User: What surface does the binder cover on this target, a DUF3958 family protein from Carnobacterium gallinarum?

Target: MTKQTFEEVNYRLRNALEQQEESERMYQKYEQKSEEAHSIFSEVVQGFHEDQAIWQHGEMYQRTESLLEEAVTTQQRFWQKSEDSQEELAQEKQSLVQKVVQLEWERQQLVVKEKLHGD

Starting minibinder: MSRREFLRRLRRFEEILDEAFRGFSGGDIRQAFFELVRNVEEADSPEEQLAFLEEFVARFRAARRRR

In silico complex, binder last:
């Protein structure tokens, strides 16, 4: 069983905190850009809805409805992939949070041990 | 969904954009839109996806400003 020194725990903690900060920035940046892209997709879909309102029935209505379905399907595929990726980034964030909490607990145990033993 | 069906839908979506946004830098937006979808689906990591997302948003905003 390998004992950690206070210096070793502090080094690991500093590195874990840096990784945690980087993962948080990546998650926020990805979420923001995904939301911006989704807004653009929504604008496109709204345009098809407005076109459909102009062509209330007939051949152009059927064509417009088919085009709208394709646009919505593509948007749904984008959302699914984006959500999967955000979940991956969120899991990475959570793992680093747990790592930081564990290292903080280990550091506190070294402090308590020093006080109890007077070393 | 089969690869053949996916490619057919992607090609169809390109037609939708051209028709819906005729007169709005349609070529730039259509190309960027389908490129984003394909690139995001083919990307190996969220980091690669982010780069594509950033490019798409920047191109769309530039195209919209020219309208």
């Amino acid at each position: 069983m390998t004992k950690q020194t206070f210096e070793e725990v502090n080094y690991r903690l500093r590195n874990a905190l840096e990784q945690q900060e980087e993962s948080e920035r990546m998650y926020q940046k990805y979420e923001q850009k995904s939301e911006e892209a989704h807004s653009i997709f929504s604008e496109v879909v709204q345009g098809f809805h407005e076109d459909q309102a102009i062509w209330q029935h007939g051949e152009m209505y059927q064509r417009t409805e088919s085009l709208l379905e394709e646009a919505v399907t593509t948007q749904q595929r984008f959302w699914q992939k984006s959500e999967d990726s955000q979940e991956e980034l969120a899991q990475e964030k959570q793992s680093l949070v747990q790592k930081v909490v564990q290292l903080e607990w280990e550091r506190q145990q070294l402090v308590v041990k020093e006080k109890l033993h007077g070393d | 969904m089969s690869r053949r069906e996916f490619l057919r839908r992607l090609r169809r979506f390109e037609e939708i954009l051209d028709e819906a946004f005729r007169g709005f830098s349609g070529g730039d937006i259509r190309q960027a839109f389908f490129e984003l979808v394909r690139n995001v689906e083919e990307a190996d990591s969220p980091e690669e996806q982010l780069a594509f997302l950033e490019e798409f948003v920047a191109r769309f905003r530039a195209a919209r400003r020219r309208r």

Advisor: It covers a helical face where the target's Tyr30, Ile40, Phe41, Val44 and Phe78 offer hydrophobic surface, bordered by charged residues such as Glu36, Arg77 and Lys81. The 67-residue binder rests there mainly through its second and third helices. All structures and binding effects here are predictions, not measurements.

User: Each round is compared with the baseline, the best design so far. What does leucine in place of Phe13 do?

Advisor: It is predicted to bind more weakly. Phe13, in the binder's first helix, only grazes the target's Phe48, and the variant has no reliable pose. So faint a contact explains little; the ring may instead support the binder's own fold.

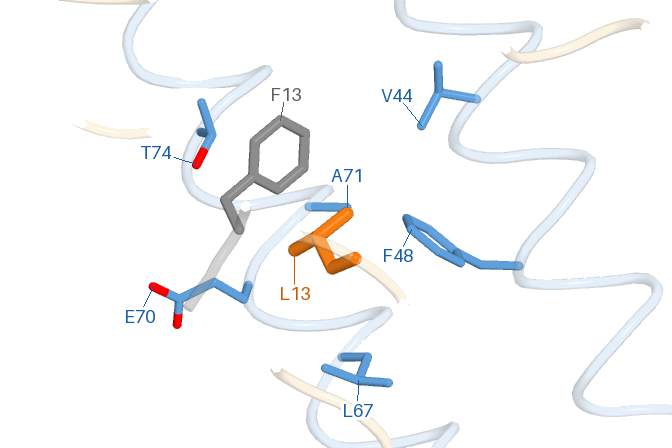
Leucine in place of Phe13, overlaid on the earlier pose near the target's Val44 and Phe48, with the old side chain gray, the new orange and target residues blue. Here and below, any dashes link polar atoms that lie close in one sampled model; the description keeps to bonds found in a majority of the models.

User: What about leucine in place of Arg30, glutamine in place of Phe34 and tryptophan in place of Glu41, all in the second helix?

Advisor: Together they are expected to help. Neither Arg30 nor Phe34 has a stable target contact, whereas Leu30 lies against the target's Phe41, Glu70 and Ala71, and Gln34 hydrogen-bonds to Glu70 and touches Thr74. Trp41 trades a salt bridge with the target's Arg77 for a hydrogen bond to its backbone, and rests on Gln80 and Lys81. The binder's Phe21 leaves the target's Val44.

Broader coverage probably accounts for the gain, though no single replacement can take the credit. All three enter the baseline.

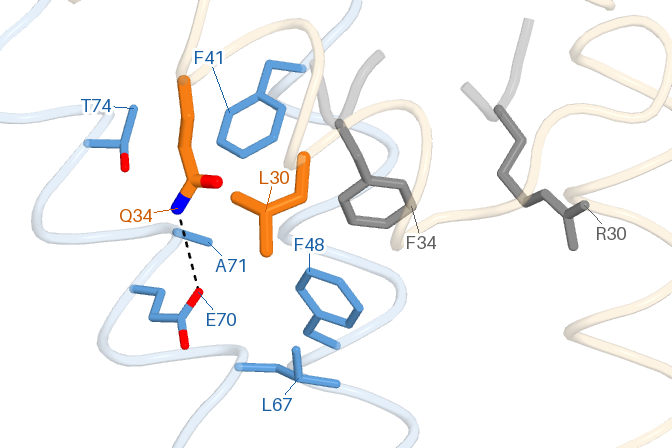
Leucine in place of Arg30 and glutamine in place of Phe34 near the target's Phe41, Glu70, Ala71 and Thr74, with the old binder overlaid on the new pose.

User: And arginine in place of Leu53, in the third helix?

Advisor: That ranks far worse. Leu53 nestles among the target's Tyr30, Lys33, Ser34 and Phe78, and with arginine no dependable pose emerges. A long, positively charged side chain probably cannot be buried between those rings and beside a lysine.

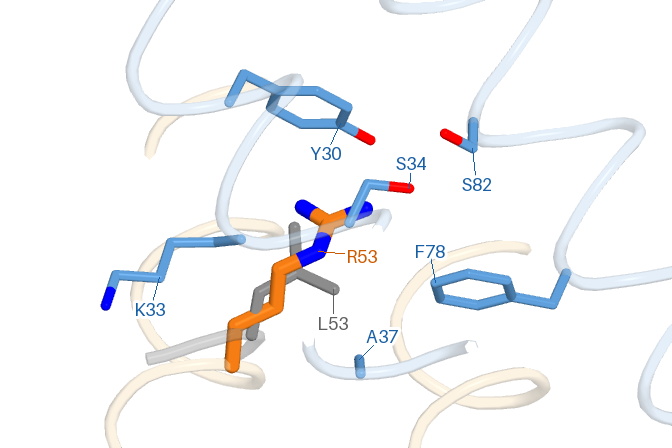
Arginine in place of Leu53, overlaid on the earlier pose among the target's Tyr30, Lys33, Ser34 and Phe78.

User: How does tyrosine in place of Ile29 fare?

Advisor: It is expected to hurt. Ile29, in the second helix, sits against the target's Val44, which tyrosine only brushes. The binder's Trp41 also loses its hydrogen bond to the target's Arg77 backbone. A compact aliphatic group seems to fit here better than a large polar ring.

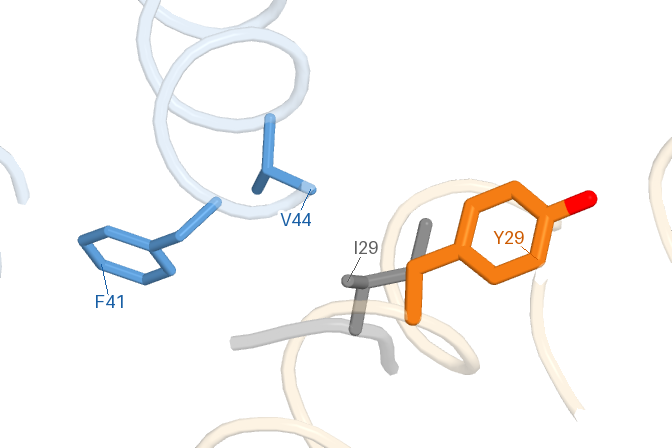
Tyrosine in place of Ile29, beside the target's Phe41 and Val44.

User: What happens with glutamate in place of Gln49?

Advisor: The design is predicted to bind more tightly. Gln49, in the third helix, hydrogen-bonds to the target's Tyr30 and Ser85 and leans on the Tyr30 ring. Glutamate keeps all this and adds a salt bridge with the target's Lys81, while the binder's Phe21 gains contact with Ile40 and Val44. Adding a complementary charge without changing shape is the likely benefit. Glu49 joins the baseline.

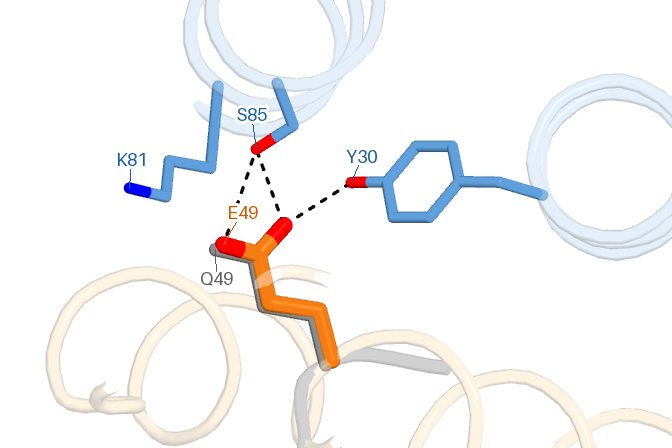
Glutamate in place of Gln49, with the target's Tyr30, Lys81 and Ser85.

User: Next door, what does alanine in place of Leu50 do?

Advisor: Predicted binding is much weaker. Leu50 spans the target's Met26, Lys29, Tyr30 and Lys33, but alanine scarcely reaches Met26 and Tyr30. The binder's Pro46 also loses Tyr30. A new salt bridge from the binder's Glu54 to the target's Lys29 apparently cannot make up for the missing hydrophobic bulk.

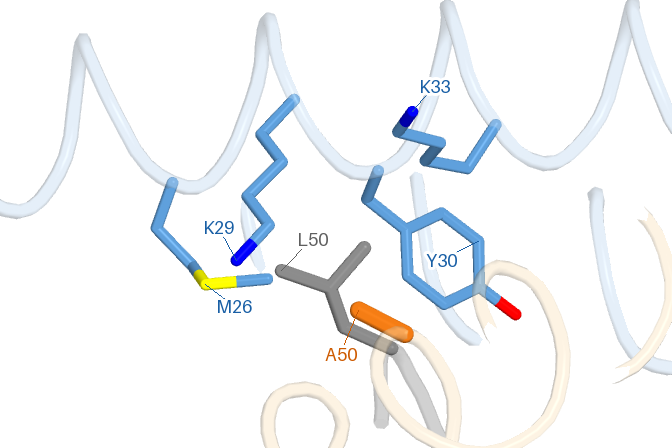
Alanine in place of Leu50, facing the target's Met26, Lys29, Tyr30 and Lys33.

User: How about alanine in place of Leu36, aspartate in place of Pro46 and leucine in place of Val57?

Advisor: This combination ranks far worse. In the baseline, second-helix Leu36 lightly touches the target's Ala37 and Phe78. In the third helix, Pro46 meets the target's Tyr30, Glu88 and Leu89, and Val57 meets Glu36, Ala37 and Ile40.

The variant lacks a trustworthy pose. Aspartate might repel Glu88, alanine might leave a cavity, or leucine might crowd its site, but this round cannot separate those possibilities.

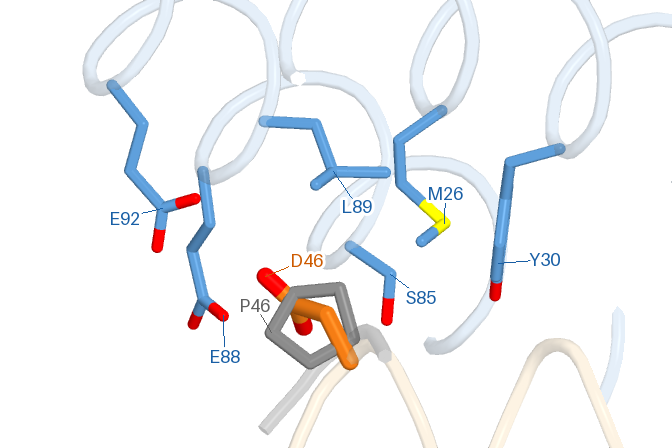
Aspartate in place of Pro46, near the target's Tyr30, Glu88 and Leu89.

User: What comes of phenylalanine in place of Gln34?

Advisor: It ranks about the same. The hydrogen bond to the target's Glu70 gives way to ring packing against Leu67, Glu70, Ala71 and Thr74. The pose shifts: the binder's Met1 and Phe6 reach the target's Arg77, Phe6 also meets Thr74, and Phe21 leaves Ile40, Glu43 and Val44.

Gains and losses seem to balance, so Gln34 stays. Since this restores the original residue, glutamine is probably not essential to the earlier gain.

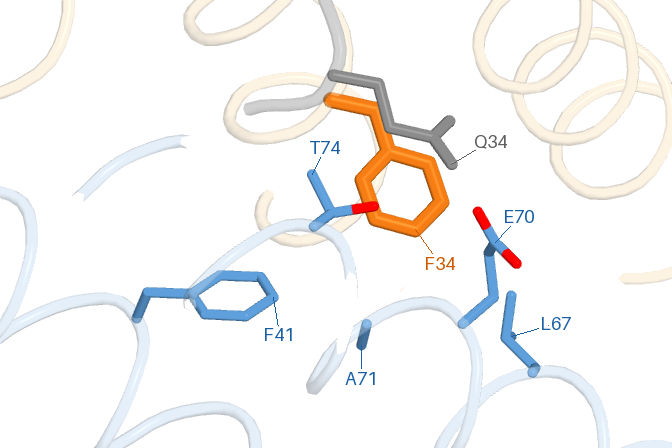
Phenylalanine in place of Gln34, against the target's Leu67, Glu70, Ala71 and Thr74.

User: And tryptophan in place of Glu5, threonine in place of Arg9 and glutamine in place of Glu54?

Advisor: Predicted binding hardly changes, and none is kept. In the first helix, position 5 has no lasting target contact either way. Arg9 touches the target's Ile54 and Trp55 and hydrogen-bonds to their backbone, while threonine rests on Trp55 and Met60. In the third helix, Gln54 leans on the target's Lys33 just as glutamate does. These positions look tolerant, although opposing effects could cancel.

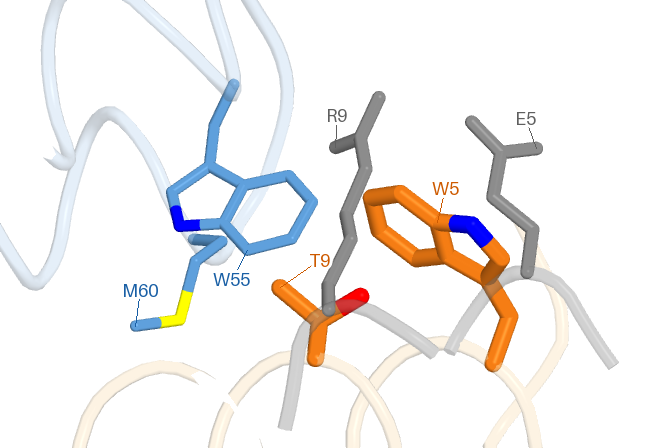
Threonine in place of Arg9 and tryptophan in place of Glu5, with the target's Trp55 and Met60 and the old binder overlaid on the new pose.

User: What does leucine in place of Phe33 do?

Advisor: The variant is predicted to bind far more tightly. In the baseline, this second-helix ring contacts the target's Phe41, Thr74 and Phe78. Leucine sits on Phe41 and Val44 instead, and the pose shifts. The binder's Leu36 now presses on the target's Phe78, Phe60 on Glu43 and Arg61 on Glu36, while Phe21 loses Ile40, Glu43 and Val44.

The smaller side chain plausibly lets both helices settle more snugly. Leu33 is carried forward.

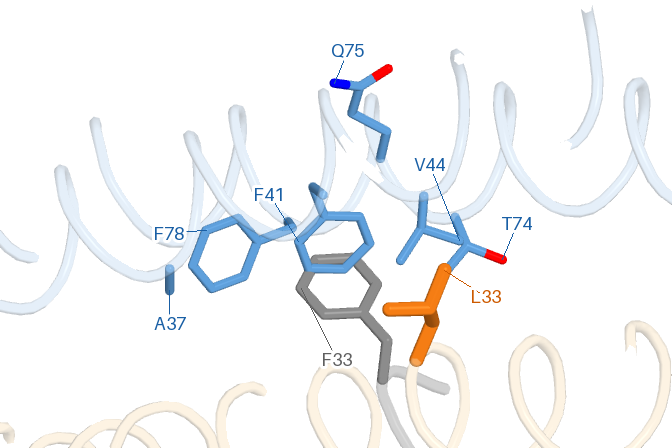
Leucine in place of Phe33, among the target's Phe41, Val44, Thr74 and Phe78.

User: How does tyrosine in place of Leu50 compare?

Advisor: It is expected to make little difference. Tyrosine retains leucine's contacts with the target's Met26, Lys29 and Lys33 and adds Tyr30, while the binder's Glu54 slips off Lys33. Taken with the alanine result, this suggests the site needs bulk but accepts different shapes. Leu50 remains.

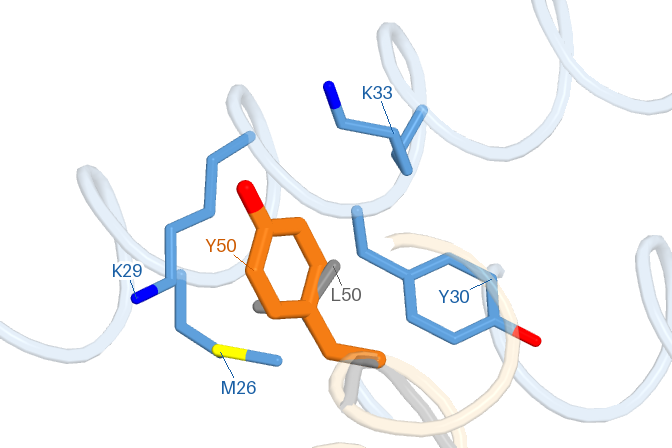
Tyrosine in place of Leu50, against the target's Met26, Lys29, Tyr30 and Lys33.

User: And glycine in place of Asn39?

Advisor: The ranking is essentially unchanged. Neither residue at this second-helix position holds a target contact. A salt bridge appears between the binder's Glu54 and the target's Lys29, with no evident benefit, and the baseline keeps Asn39.

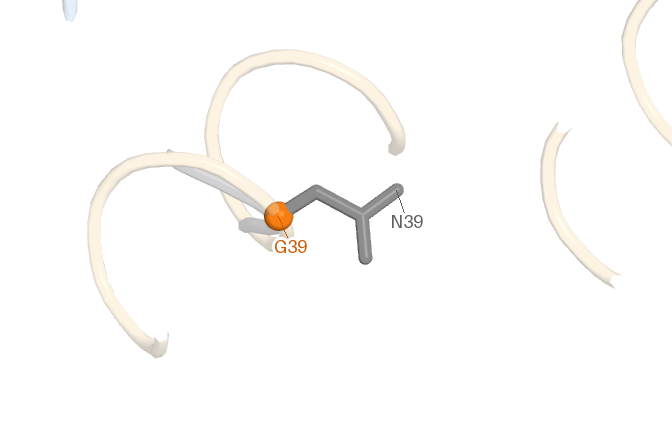
Glycine in place of Asn39, with no target residue near enough to draw.

User: What about proline in place of Gly26?

Advisor: It ranks level with the baseline and is not adopted. Gly26, early in the second helix, skims the target's Phe48 and Leu67; proline skims those and Asp51. Proline is often tolerated near a helix's start, and such light contacts probably contribute little.

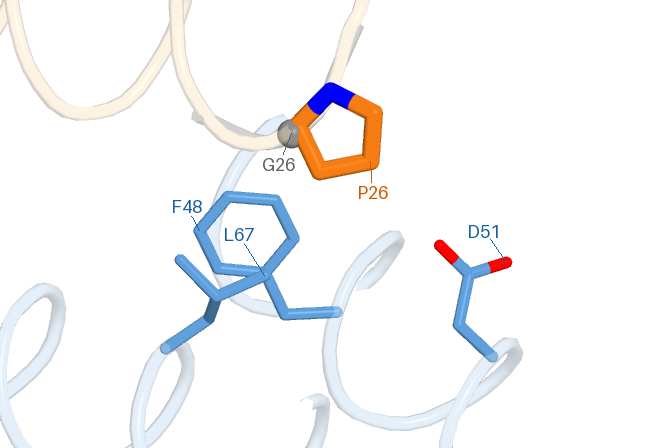
Proline in place of Gly26, near the target's Phe48, Asp51 and Leu67.

User: What happens with tyrosine in place of Leu33, isoleucine in place of Leu50 and tyrosine in place of Phe60?

Advisor: The set is expected to hurt greatly. Tyr33 leaves the target's Val44 and contacts Phe41, Thr74 and Phe78, as phenylalanine did. Ile50 trades the target's Lys33 for Tyr30. Tyr60, in the third helix, keeps the target's Ile40 and hydrogen-bonds to Glu43 rather than lying against it.

Elsewhere, the binder's Phe6, Leu30 and Leu53 gain contacts, but Leu36 loses the target's Phe78, Pro46 loses Tyr30, and Arg61 stops resting on Glu36. The returning ring at position 33 is a plausible culprit, though it is not isolated here.

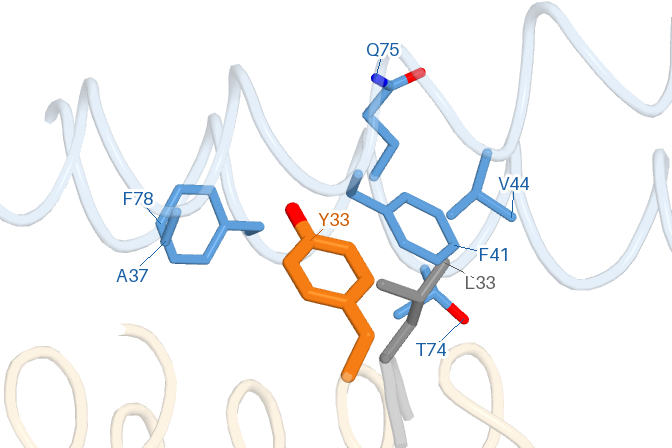
Tyrosine in place of Leu33, among the target's Phe41, Val44, Thr74 and Phe78.

User: And methionine in place of Phe60?

Advisor: Binding is predicted to be weaker. Phenylalanine covers the target's Ile40 and Glu43, while methionine holds only Ile40. A broad, rigid ring probably spans this patch better than a flexible chain.

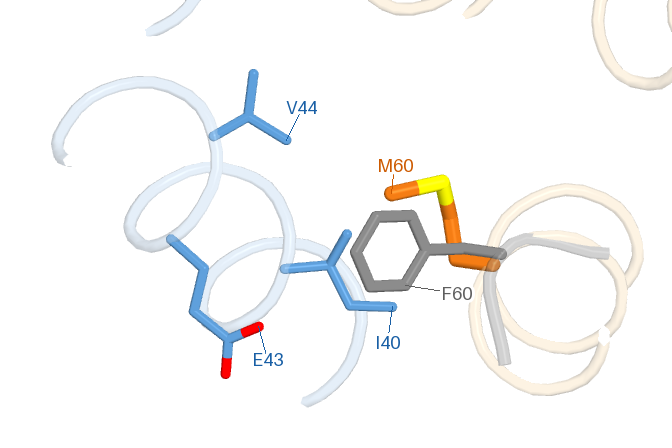
Methionine in place of Phe60, beside the target's Ile40, Glu43 and Val44.

User: What does valine in place of Leu33 do?

Advisor: It ranks far worse. Leucine reaches the target's Phe41 and Val44, whereas valine yields no convincing pose. Valine is shorter and less favorable in helices, so it may underfill the site or unsettle the helix. With the aromatic variants also trailing, this position seems to need a close match in size and shape.

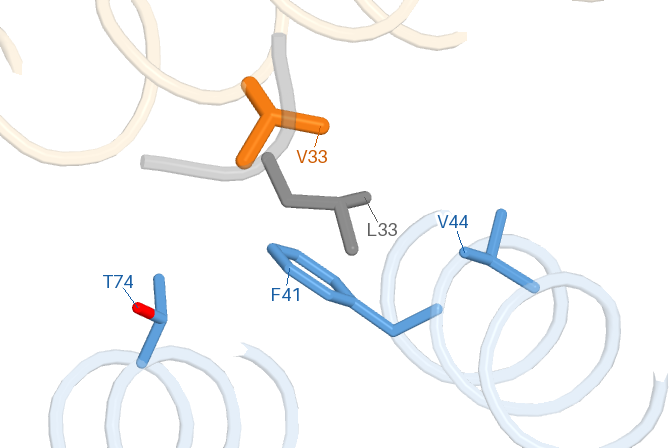
Valine in place of Leu33, near the target's Phe41, Val44 and Thr74.

User: Which design is best overall, and what does this target want?

Advisor: The best carries Leu30, Leu33, Gln34, Trp41 and Glu49. It ranks far better than the start, and its interface is predicted with confidence.

Final minibinder: MSRREFLRRLRRFEEILDEAFRGFSGGDILQALQELVRNVWEADSPEEELAFLEEFVARFRAARRRR

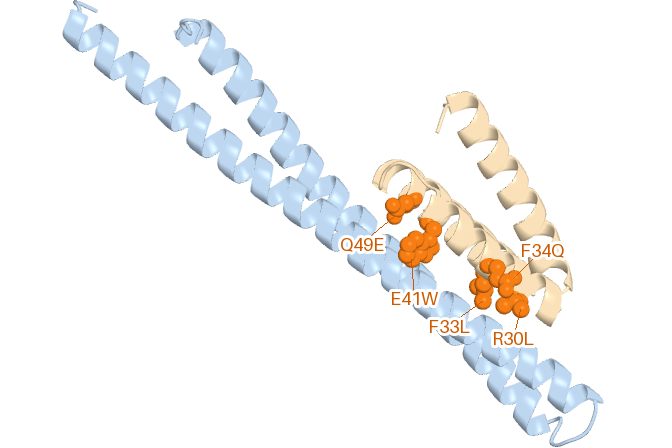
The final complex, with the target pale blue, the binder pale orange and side chains that differ from the start as orange spheres.

The predictions favor well-fitted hydrophobic side chains on the binder's second and third helices: leucine at 33 against the target's Phe41 and Val44, isoleucine at 29 on Val44, and leucine at 53 between Tyr30 and Phe78. Binder position 50 suits leucine or tyrosine over the target's Met26, and position 60 suits phenylalanine across Ile40 and Glu43.

At the edges, they favor glutamate at binder position 49, pairing with the target's Tyr30, Ser85 and Lys81. Leu30 and Trp41 extend coverage, though their support comes only from a combined replacement, and position 34 accepts glutamine or phenylalanine.

They disfavor arginine at binder position 53, alanine at 50, tyrosine at 29, methionine at 60, leucine at 13, and valine or an aromatic ring at 33.